# Mutating a nanobody against a Eurybiavirus DUF7294 protein

A helical tyrosine near the N terminus marked the binding site on the target, a DUF7294 domain-containing protein from Eurybiavirus. The binder was a 116-residue nanobody (VHH). All structures and binding effects came from computation, not experiment.

Target sequence: MLSLYNVLSILLMFYDEQETLEKVIVDIPSRTFTIVSDKGDTKKISCNPDQFMRVLEVVREMVPVTDVSYV

Starting nanobody: QVQLQESGGGLVQAGGSLRLSCVASGRTISDLISVWFRQAPGKERKFVAAIQDTRTMYAESVKGRFTISRDNAKNTVHLQMNSLKPEDTAVYYCHSPDRYTDGEYWGKGTQVTVSS

Predicted structure:
């Protein structure tokens, strides 16, 4: 089980000067986020139900709606 | 075991500035991810800004106006809020998730009111 700390740490990594966040793919049934950078790097994050809702809230607030997709 | 205490809120006119502070105790802020959330009356709590080490991120509605920073010597996180708008009126909460557990730490909040 991934912690909320780890998910936030991964999201913050994409605000590093070397890479920028391109999109976040949200899979609600599996509670999984796939985070894609402008350089093609991806990270896949699975969450428990409580963590998923909190991370989703942050993603919706910080990521432009055009860069979030649902599967 | 970790306590967070916000301060610096108040009443300010639109276009004005405020600086919020969040003092941590029980743990060094360099070991934390620090997050600001805000909640307007009758609305859901919303993300504002986060900081880990030198990395920062901001909600789109505050980019360019708010700056999150930290002072490790004082174990304090700051939110500098410039060009304030009535839409920024909310209770602002300092938050940090626990690194090793599912736990979270929250401050009690500080009220910011922006009048037109």
């Amino acid at each position: 089980m991934l912690s909320l700390y780890n998910v936030l740490s991964i999201l913050l990594m994409f605000y590093d000067e070397q890479e920028t966040l391109e999109k976040v793919i949200v899979d609600i049934p599996s509670r999984t986020f796939t985070i894609v950078s402008d350089k093609g790097d991806t990270k896949k994050i699975s969450c428990n139900p409580d963590q998923f809702m909190r991370v989703l809230e942050v993603v919706r607030e910080m990521v432009p709606v055009t860069d979030v997709s649902y599967v | 075991q970790v306590q967070l205490q916000e301060s610096g809120g108040g009443l300010v006119q639109a276009g004005g500035s405020l600086r919020l502070s969040c003092v941590a105790s029980g743990r060094t802020i360099s070991d934390l991810i620090s997050v600001w959330f805000r909640q307007a009356p009758g609305k859901e709590r919303k993300f504002v800004a986060a900081i880990q080490d030198t990395r920062t991120m901001y909600a789109e509605s505050v980019k360019g106006r708010f700056t999150i920073s930290r002072d490790n010597a004082k174990n304090t996180v700051h939110l500098q809020m410039n060009s304030l708008k009535p839409e920024d009126t909310a209770v602002y909460y300092c938050h940090s998730p626990d690194r090793y557990t599912d736990g979270e730490y929250w401050g009690k909040g500080t009220q910011v009111t922006v009048s037109s």

Numbering is sequential along each chain and follows no antibody scheme. Initially, the target's Tyr5 lay against the binder's Ile33, Pro97 and Arg99 and hydrogen-bonded to its Gln52. Each candidate was made from, and compared with, the parent sequence, meaning the best design so far. All mutations were in the binder.

## E104Q

The binder with E104Q was predicted to be comparable to the parent sequence, which was retained. In CDR3, Glu104 had rested against the target's Leu4 and formed a salt bridge with its Arg54. Neutral glutamine only grazed both, suggesting that the bridge was dispensable here.

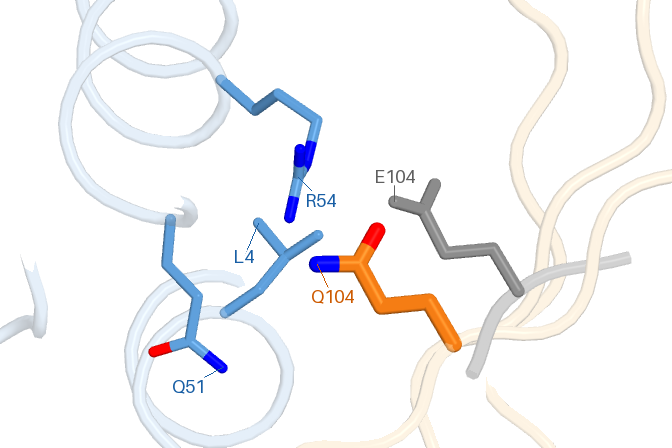
E104Q near target Leu4, Gln51 and Arg54, with the old side chain gray, the new one orange and target residues blue. The close-ups each come from a single predicted structure, whose polar contacts are dashed; the text follows the consensus of the predictions, so the two can differ.

## V35F, Q52E and Y58V

Relative to the parent sequence, V35F, Q52E and Y58V made the nanobody a far better predicted binder, and all were carried forward. In CDR1, Val35 had only brushed target Leu8, whereas phenylalanine nestled against Leu8, Leu12 and Met62, a hydrophobic patch suited to its ring. In CDR2, Glu52 lost glutamine's hydrogen bonds to target Tyr5 and Ser9, and Val58 came lightly against target Tyr15.

The pose shifted, drawing binder Ile33 off target Leu8, Ser9 and Leu12 and letting framework Glu44 form a salt bridge with target Arg60. This candidate alone could not apportion the credit.

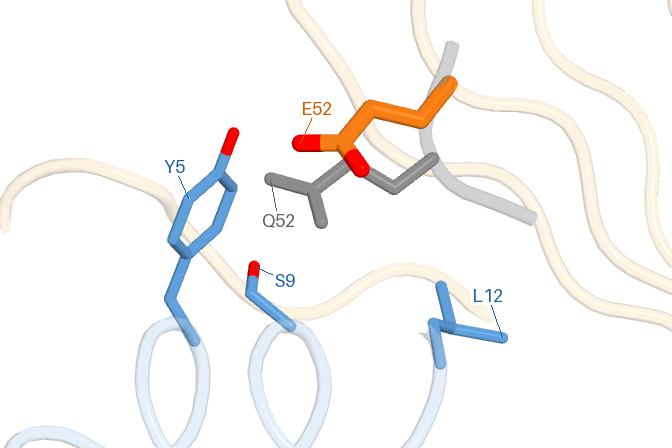
Q52E near target Tyr5, Ser9 and Leu12.

## R99S

Introducing R99S sharply lowered predicted affinity, and it was discarded. Arg99 in CDR3 had lain against and hydrogen-bonded to target Tyr5; with serine, the complex could not be modelled reliably. The short side chain probably covered the ring less well.

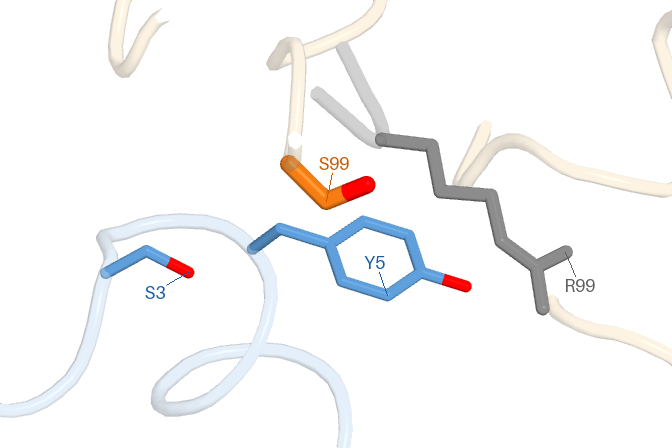
R99S near target Ser3 and Tyr5.

## M57Y

The binder with M57Y was a stronger predicted hit and became the parent sequence. Both side chains at this CDR2 position contacted target Leu12 and Tyr15. With the partners unchanged, the gain may have come from a broad, rigid ring fitting them better than flexible methionine.

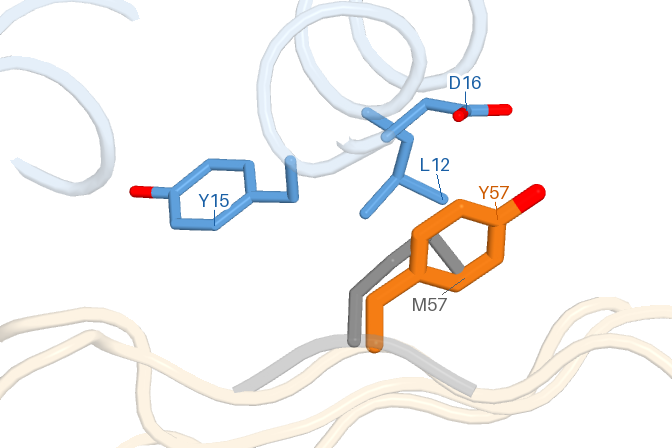
M57Y near target Leu12, Tyr15 and Asp16.

## I29V

I29V left the nanobody an equivalent predicted binder and was not adopted. Neither side chain at this CDR1 position made lasting contact with the target.

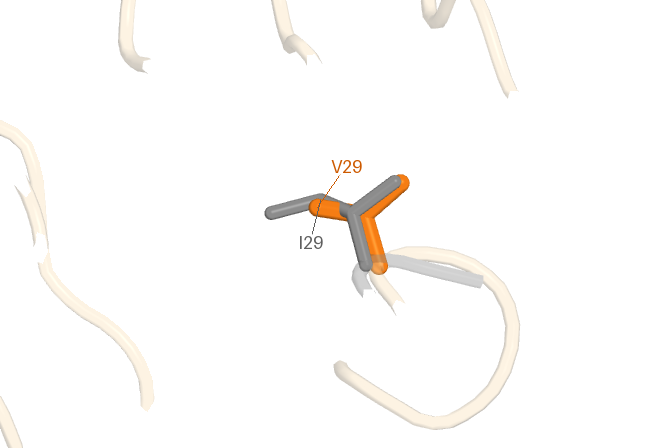
I29V, with no target residue close enough to draw.

## I33V, E52R and Y57W

Introducing I33V, E52R and Y57W greatly reduced predicted affinity, and they were rejected. Ile33 had contacted target Tyr5, Glu52 had skimmed it, and Tyr57 had covered target Leu12 and Tyr15. No dependable binding mode emerged. The bulkier CDR2 residues may have crowded the interface, but no mutation was isolated.

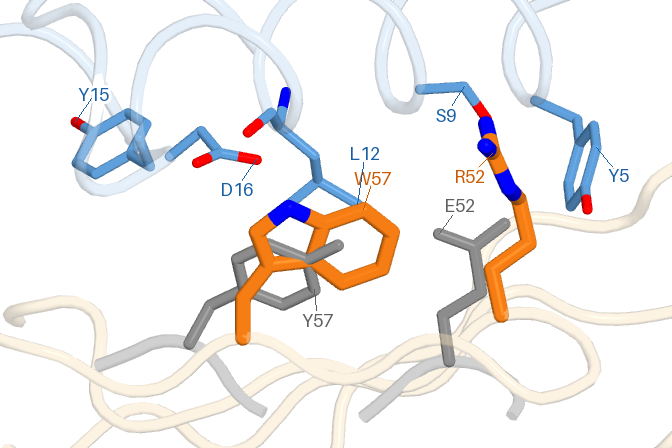
Y57W and E52R near target Tyr5, Ser9, Leu12, Tyr15 and Asp16.

## F35N, P97A and R99S

The binder with F35N, P97A and R99S was a far weaker predicted hit and was dropped. Small, polar Asn35 kept only a faint contact with Leu8 in the target's hydrophobic patch. In CDR3, Ala97 met target Leu4 and Tyr5 where proline had met Tyr5 and Leu8, while Ser99 touched Tyr5 without arginine's hydrogen bond. The pose shifted, breaking binder Glu44's salt bridge to target Arg60.

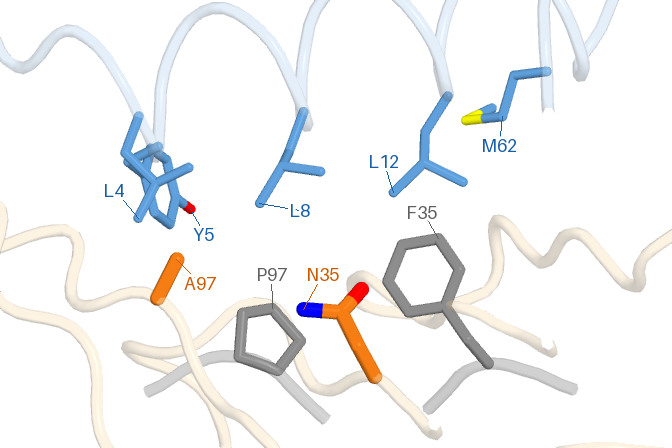
P97A and F35N near target Leu4, Tyr5, Leu8, Leu12 and Met62.

## F35H, A59R and H95Y

Together, F35H, A59R and H95Y made a much poorer predicted binder, so the parent sequence stood. His35 only grazed target Leu8 and Leu12 and lost Met62, perhaps because its ring is smaller and more polar than phenylalanine's. Tyr95 in CDR3 pressed closer to target Leu8 than histidine had, while CDR2 position 59 stayed marginal to target Tyr15.

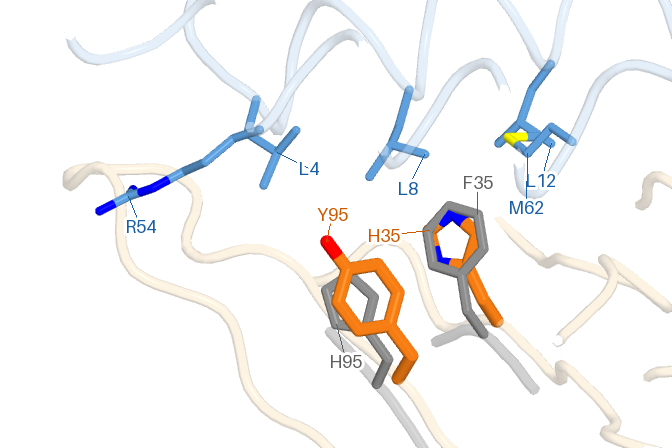
F35H and H95Y near target Leu4, Leu8, Leu12, Arg54 and Met62.

## G103A

Introducing G103A kept predicted affinity about level, and the parent sequence was retained. This CDR3 position had no persistent target contact before or after gaining a methyl group.

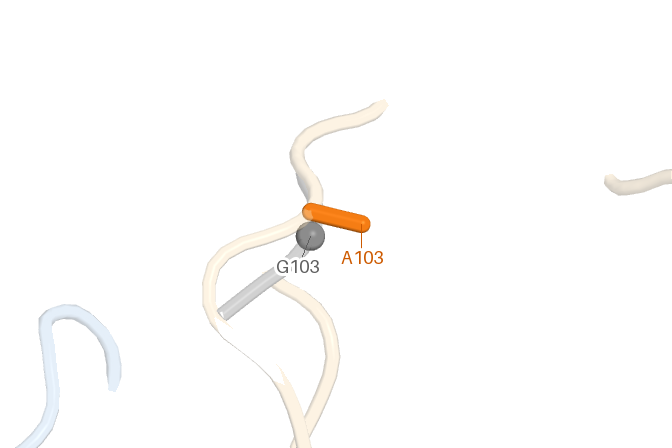
G103A, with no target residue within drawing range.

## F35V

The binder with F35V was a far weaker predicted hit and was set aside. Valine barely reached target Leu8 and missed Leu12 and Met62. The pose shifted, returning binder Ile33 to target Leu8 and Ser9 and parting binder Glu44 from target Arg60. This single reversion implicated Phe35 in both the earlier gain and the accompanying change of pose.

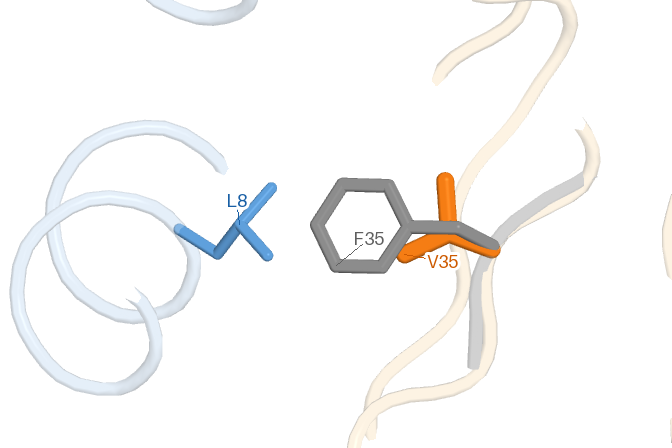
F35V near target Leu8, with the old binder laid onto the new pose.

## Y57R

Relative to the parent sequence, Y57R made a far poorer predicted binder and was rejected. Arginine still touched target Leu12 and hydrogen-bonded to its backbone, but gave up Tyr15. Binder Arg55 also lost its salt bridge to target Asp16, while binder Glu52 gained a hydrogen bond to target Tyr5. The new polar contacts apparently could not make up for these losses.

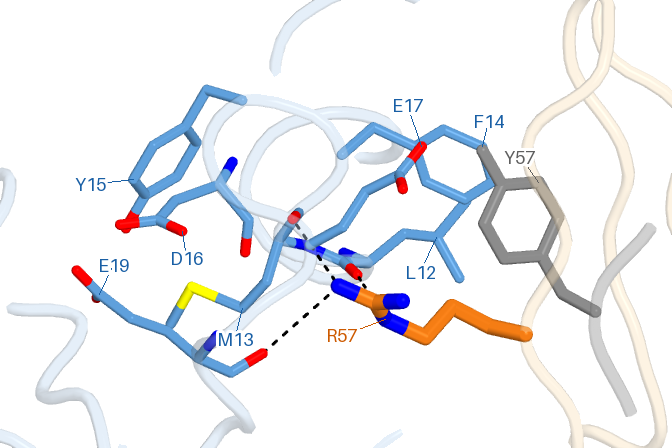
Y57R near target Leu12 through Glu17, and Glu19.

## V58L, H95W and D102I

Introducing V58L, H95W and D102I lowered predicted affinity, and none was kept. Trp95 reached target Leu4, Leu8 and Val58, where histidine had made only light contacts. Ile102 in CDR3 settled against target Gln51, which aspartate had grazed, and binder position 58 still only brushed target Tyr15. However, framework Glu44 and Lys46 lost their bonds to target Arg60, and framework Arg45 its salt bridge to target Glu57, possibly outweighing the added packing.

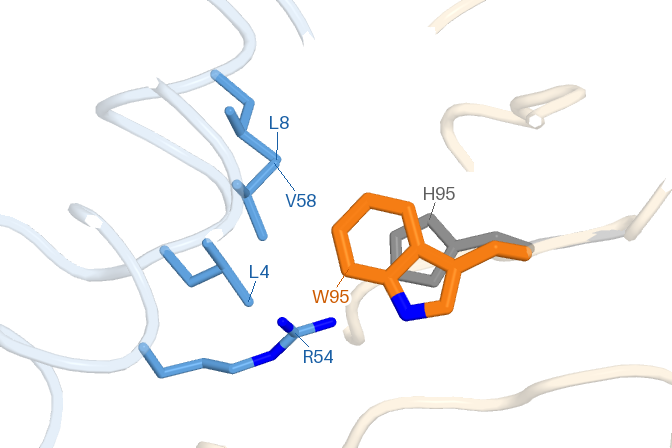
H95W near target Leu4, Leu8, Arg54 and Val58.

## P97R, D98S and E104Q

The binder with P97R, D98S and E104Q was a much weaker predicted hit and was discarded. Its placement was uncertain. Previously, Pro97 had contacted target Tyr5 and Leu8, Asp98 had skimmed Tyr5, and Glu104 had paired with target Arg54. Since an earlier parent tolerated E104Q, a long, charged residue replacing compact proline was a plausible but unproven cause.

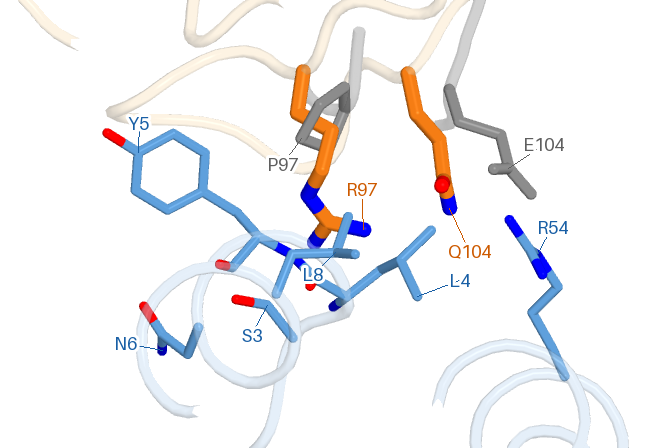
P97R and E104Q near target Ser3, Leu4, Tyr5, Asn6, Leu8 and Arg54, with the variant laid onto the earlier design's pose.

## F35E, Y57R and E104S

Combining F35E, Y57R and E104S made a far poorer predicted binder, which was not kept. No reliable complex was obtained. Charged residues replaced the rings facing target Leu8, Leu12, Tyr15 and Met62, probably a poor match for that surface, and serine removed the charge that had paired with target Arg54.

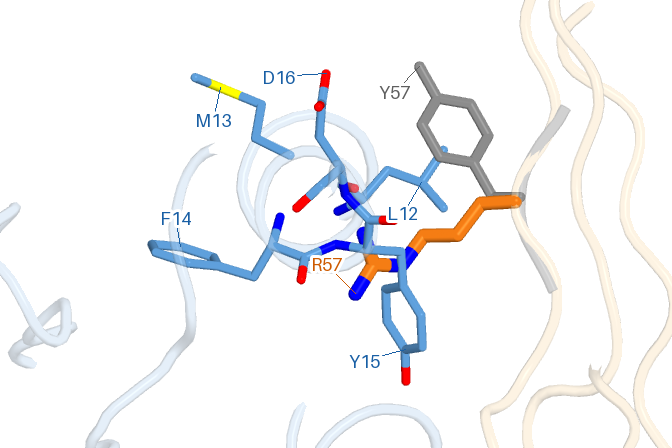
Y57R near target Leu12 through Asp16, with the variant laid onto the earlier design's pose.

## F35V, Y57F and D102G

Introducing F35V, Y57F and D102G sharply lowered predicted affinity, leaving the parent sequence in place. Val35 again barely reached target Leu8, and the pose shifted. Phe57 kept target Tyr15 but exchanged Leu12 for Met62, while position 102 stayed peripheral. F35V alone had caused a large loss, so the other mutations could not be judged.

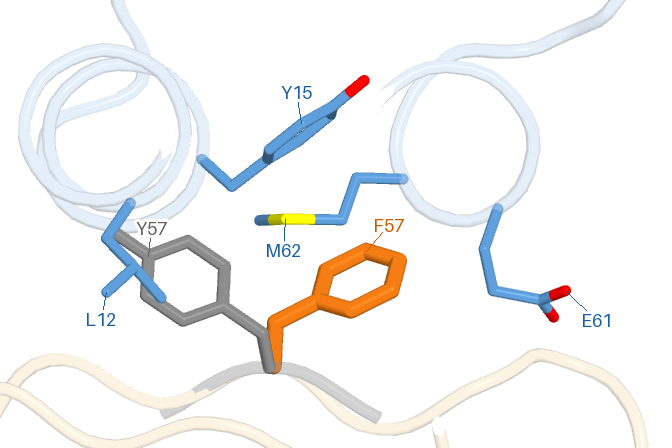
Y57F near target Leu12, Tyr15, Glu61 and Met62, with the old binder laid onto the new pose.

## E52Q

The binder with E52Q was a stronger predicted hit and became the parent sequence. Glutamate had grazed target Tyr5; glutamine lightly touched Tyr5, Ser9 and Leu12 without recovering its original hydrogen bonds. These contacts did not explain the gain, although removing a charge beside uncharged residues may have helped.

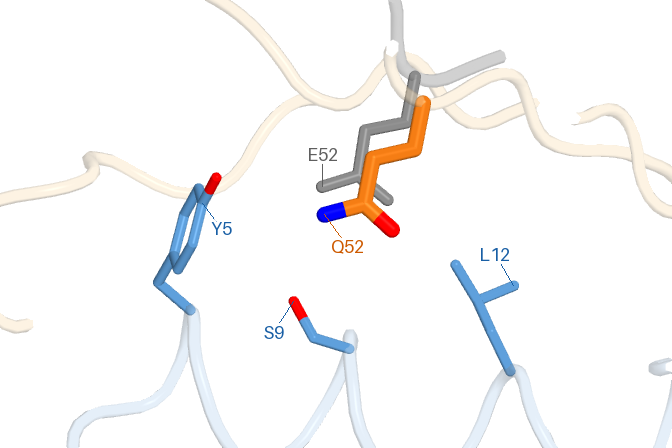
E52Q near target Tyr5, Ser9 and Leu12.

## F35M

Relative to the parent sequence, F35M made a far poorer predicted binder and was rejected. Methionine retained target Leu8 and Met62 but lost Leu12, and framework Phe37 lost contact with target Met62. Hydrophobicity alone therefore seemed insufficient without the ring's breadth.

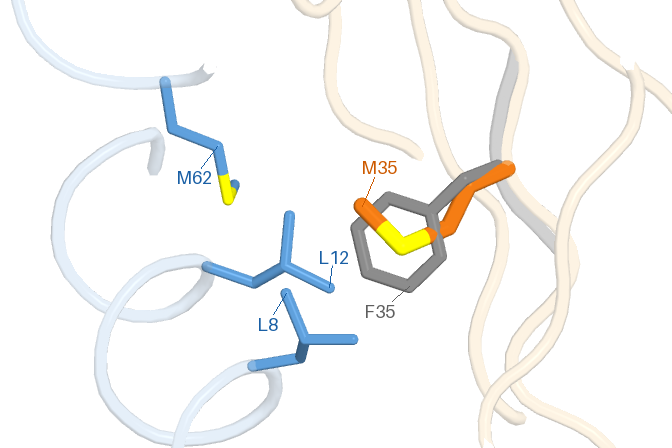
F35M near target Leu8, Leu12 and Met62.

## Y57I, P97M and R99S

Introducing Y57I, P97M and R99S greatly reduced predicted affinity, and they were dropped. The nanobody could not be placed reliably. Tyr57 had covered target Leu12, Tyr15 and Asp16, while Pro97 and Arg99 had both contacted target Tyr5. R99S had been very costly alone in an earlier parent and may have sufficed here.

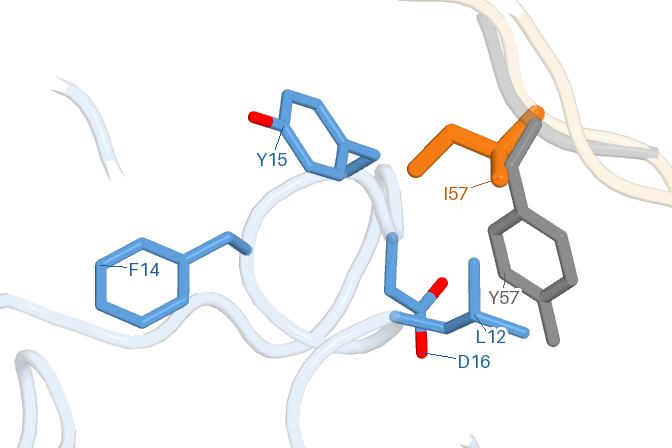
Y57I near target Leu12, Phe14, Tyr15 and Asp16, with the variant laid onto the earlier design's pose.

## The resulting design and the target's preferences

The best design differed from the start by V35F, M57Y and Y58V. It was predicted to bind far better, with a confidently modelled interface.

Final nanobody: QVQLQESGGGLVQAGGSLRLSCVASGRTISDLISFWFRQAPGKERKFVAAIQDTRTYVAESVKGRFTISRDNAKNTVHLQMNSLKPEDTAVYYCHSPDRYTDGEYWGKGTQVTVSS

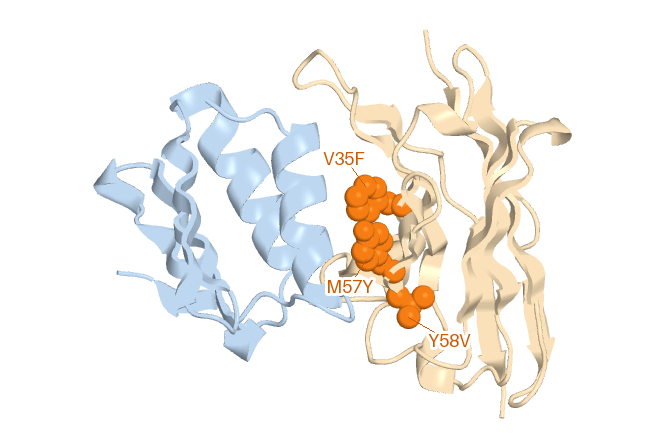
The whole final complex, with the target pale blue, the binder pale orange and side chains that differ from the start as orange spheres.

The predictions favored phenylalanine at binder position 35, spanning target Leu8, Leu12 and Met62, and tyrosine at 57, against target Leu12 and Tyr15. They also favored a long arginine at 99 beside target Tyr5, and neutral glutamine over glutamate at 52. Binder Pro97 contacted target Tyr5 and Leu8, but neither it nor Val58 was tested alone.

The framework completed the modelled interface. Its Phe37 and Phe47 adjoined target Met62, and salt bridges linked binder Glu44 to target Arg60, binder Arg45 to target Glu57 and Glu61, and binder Lys63 to target Glu17. Conservative mutations at binder positions 29, 103 and 104 made little difference.

The predictions argued against smaller, more flexible or polar residues at 35, arginine at 57 and serine at 99. They also suggested avoiding extra bulk that comes at the expense of the framework's polar contacts.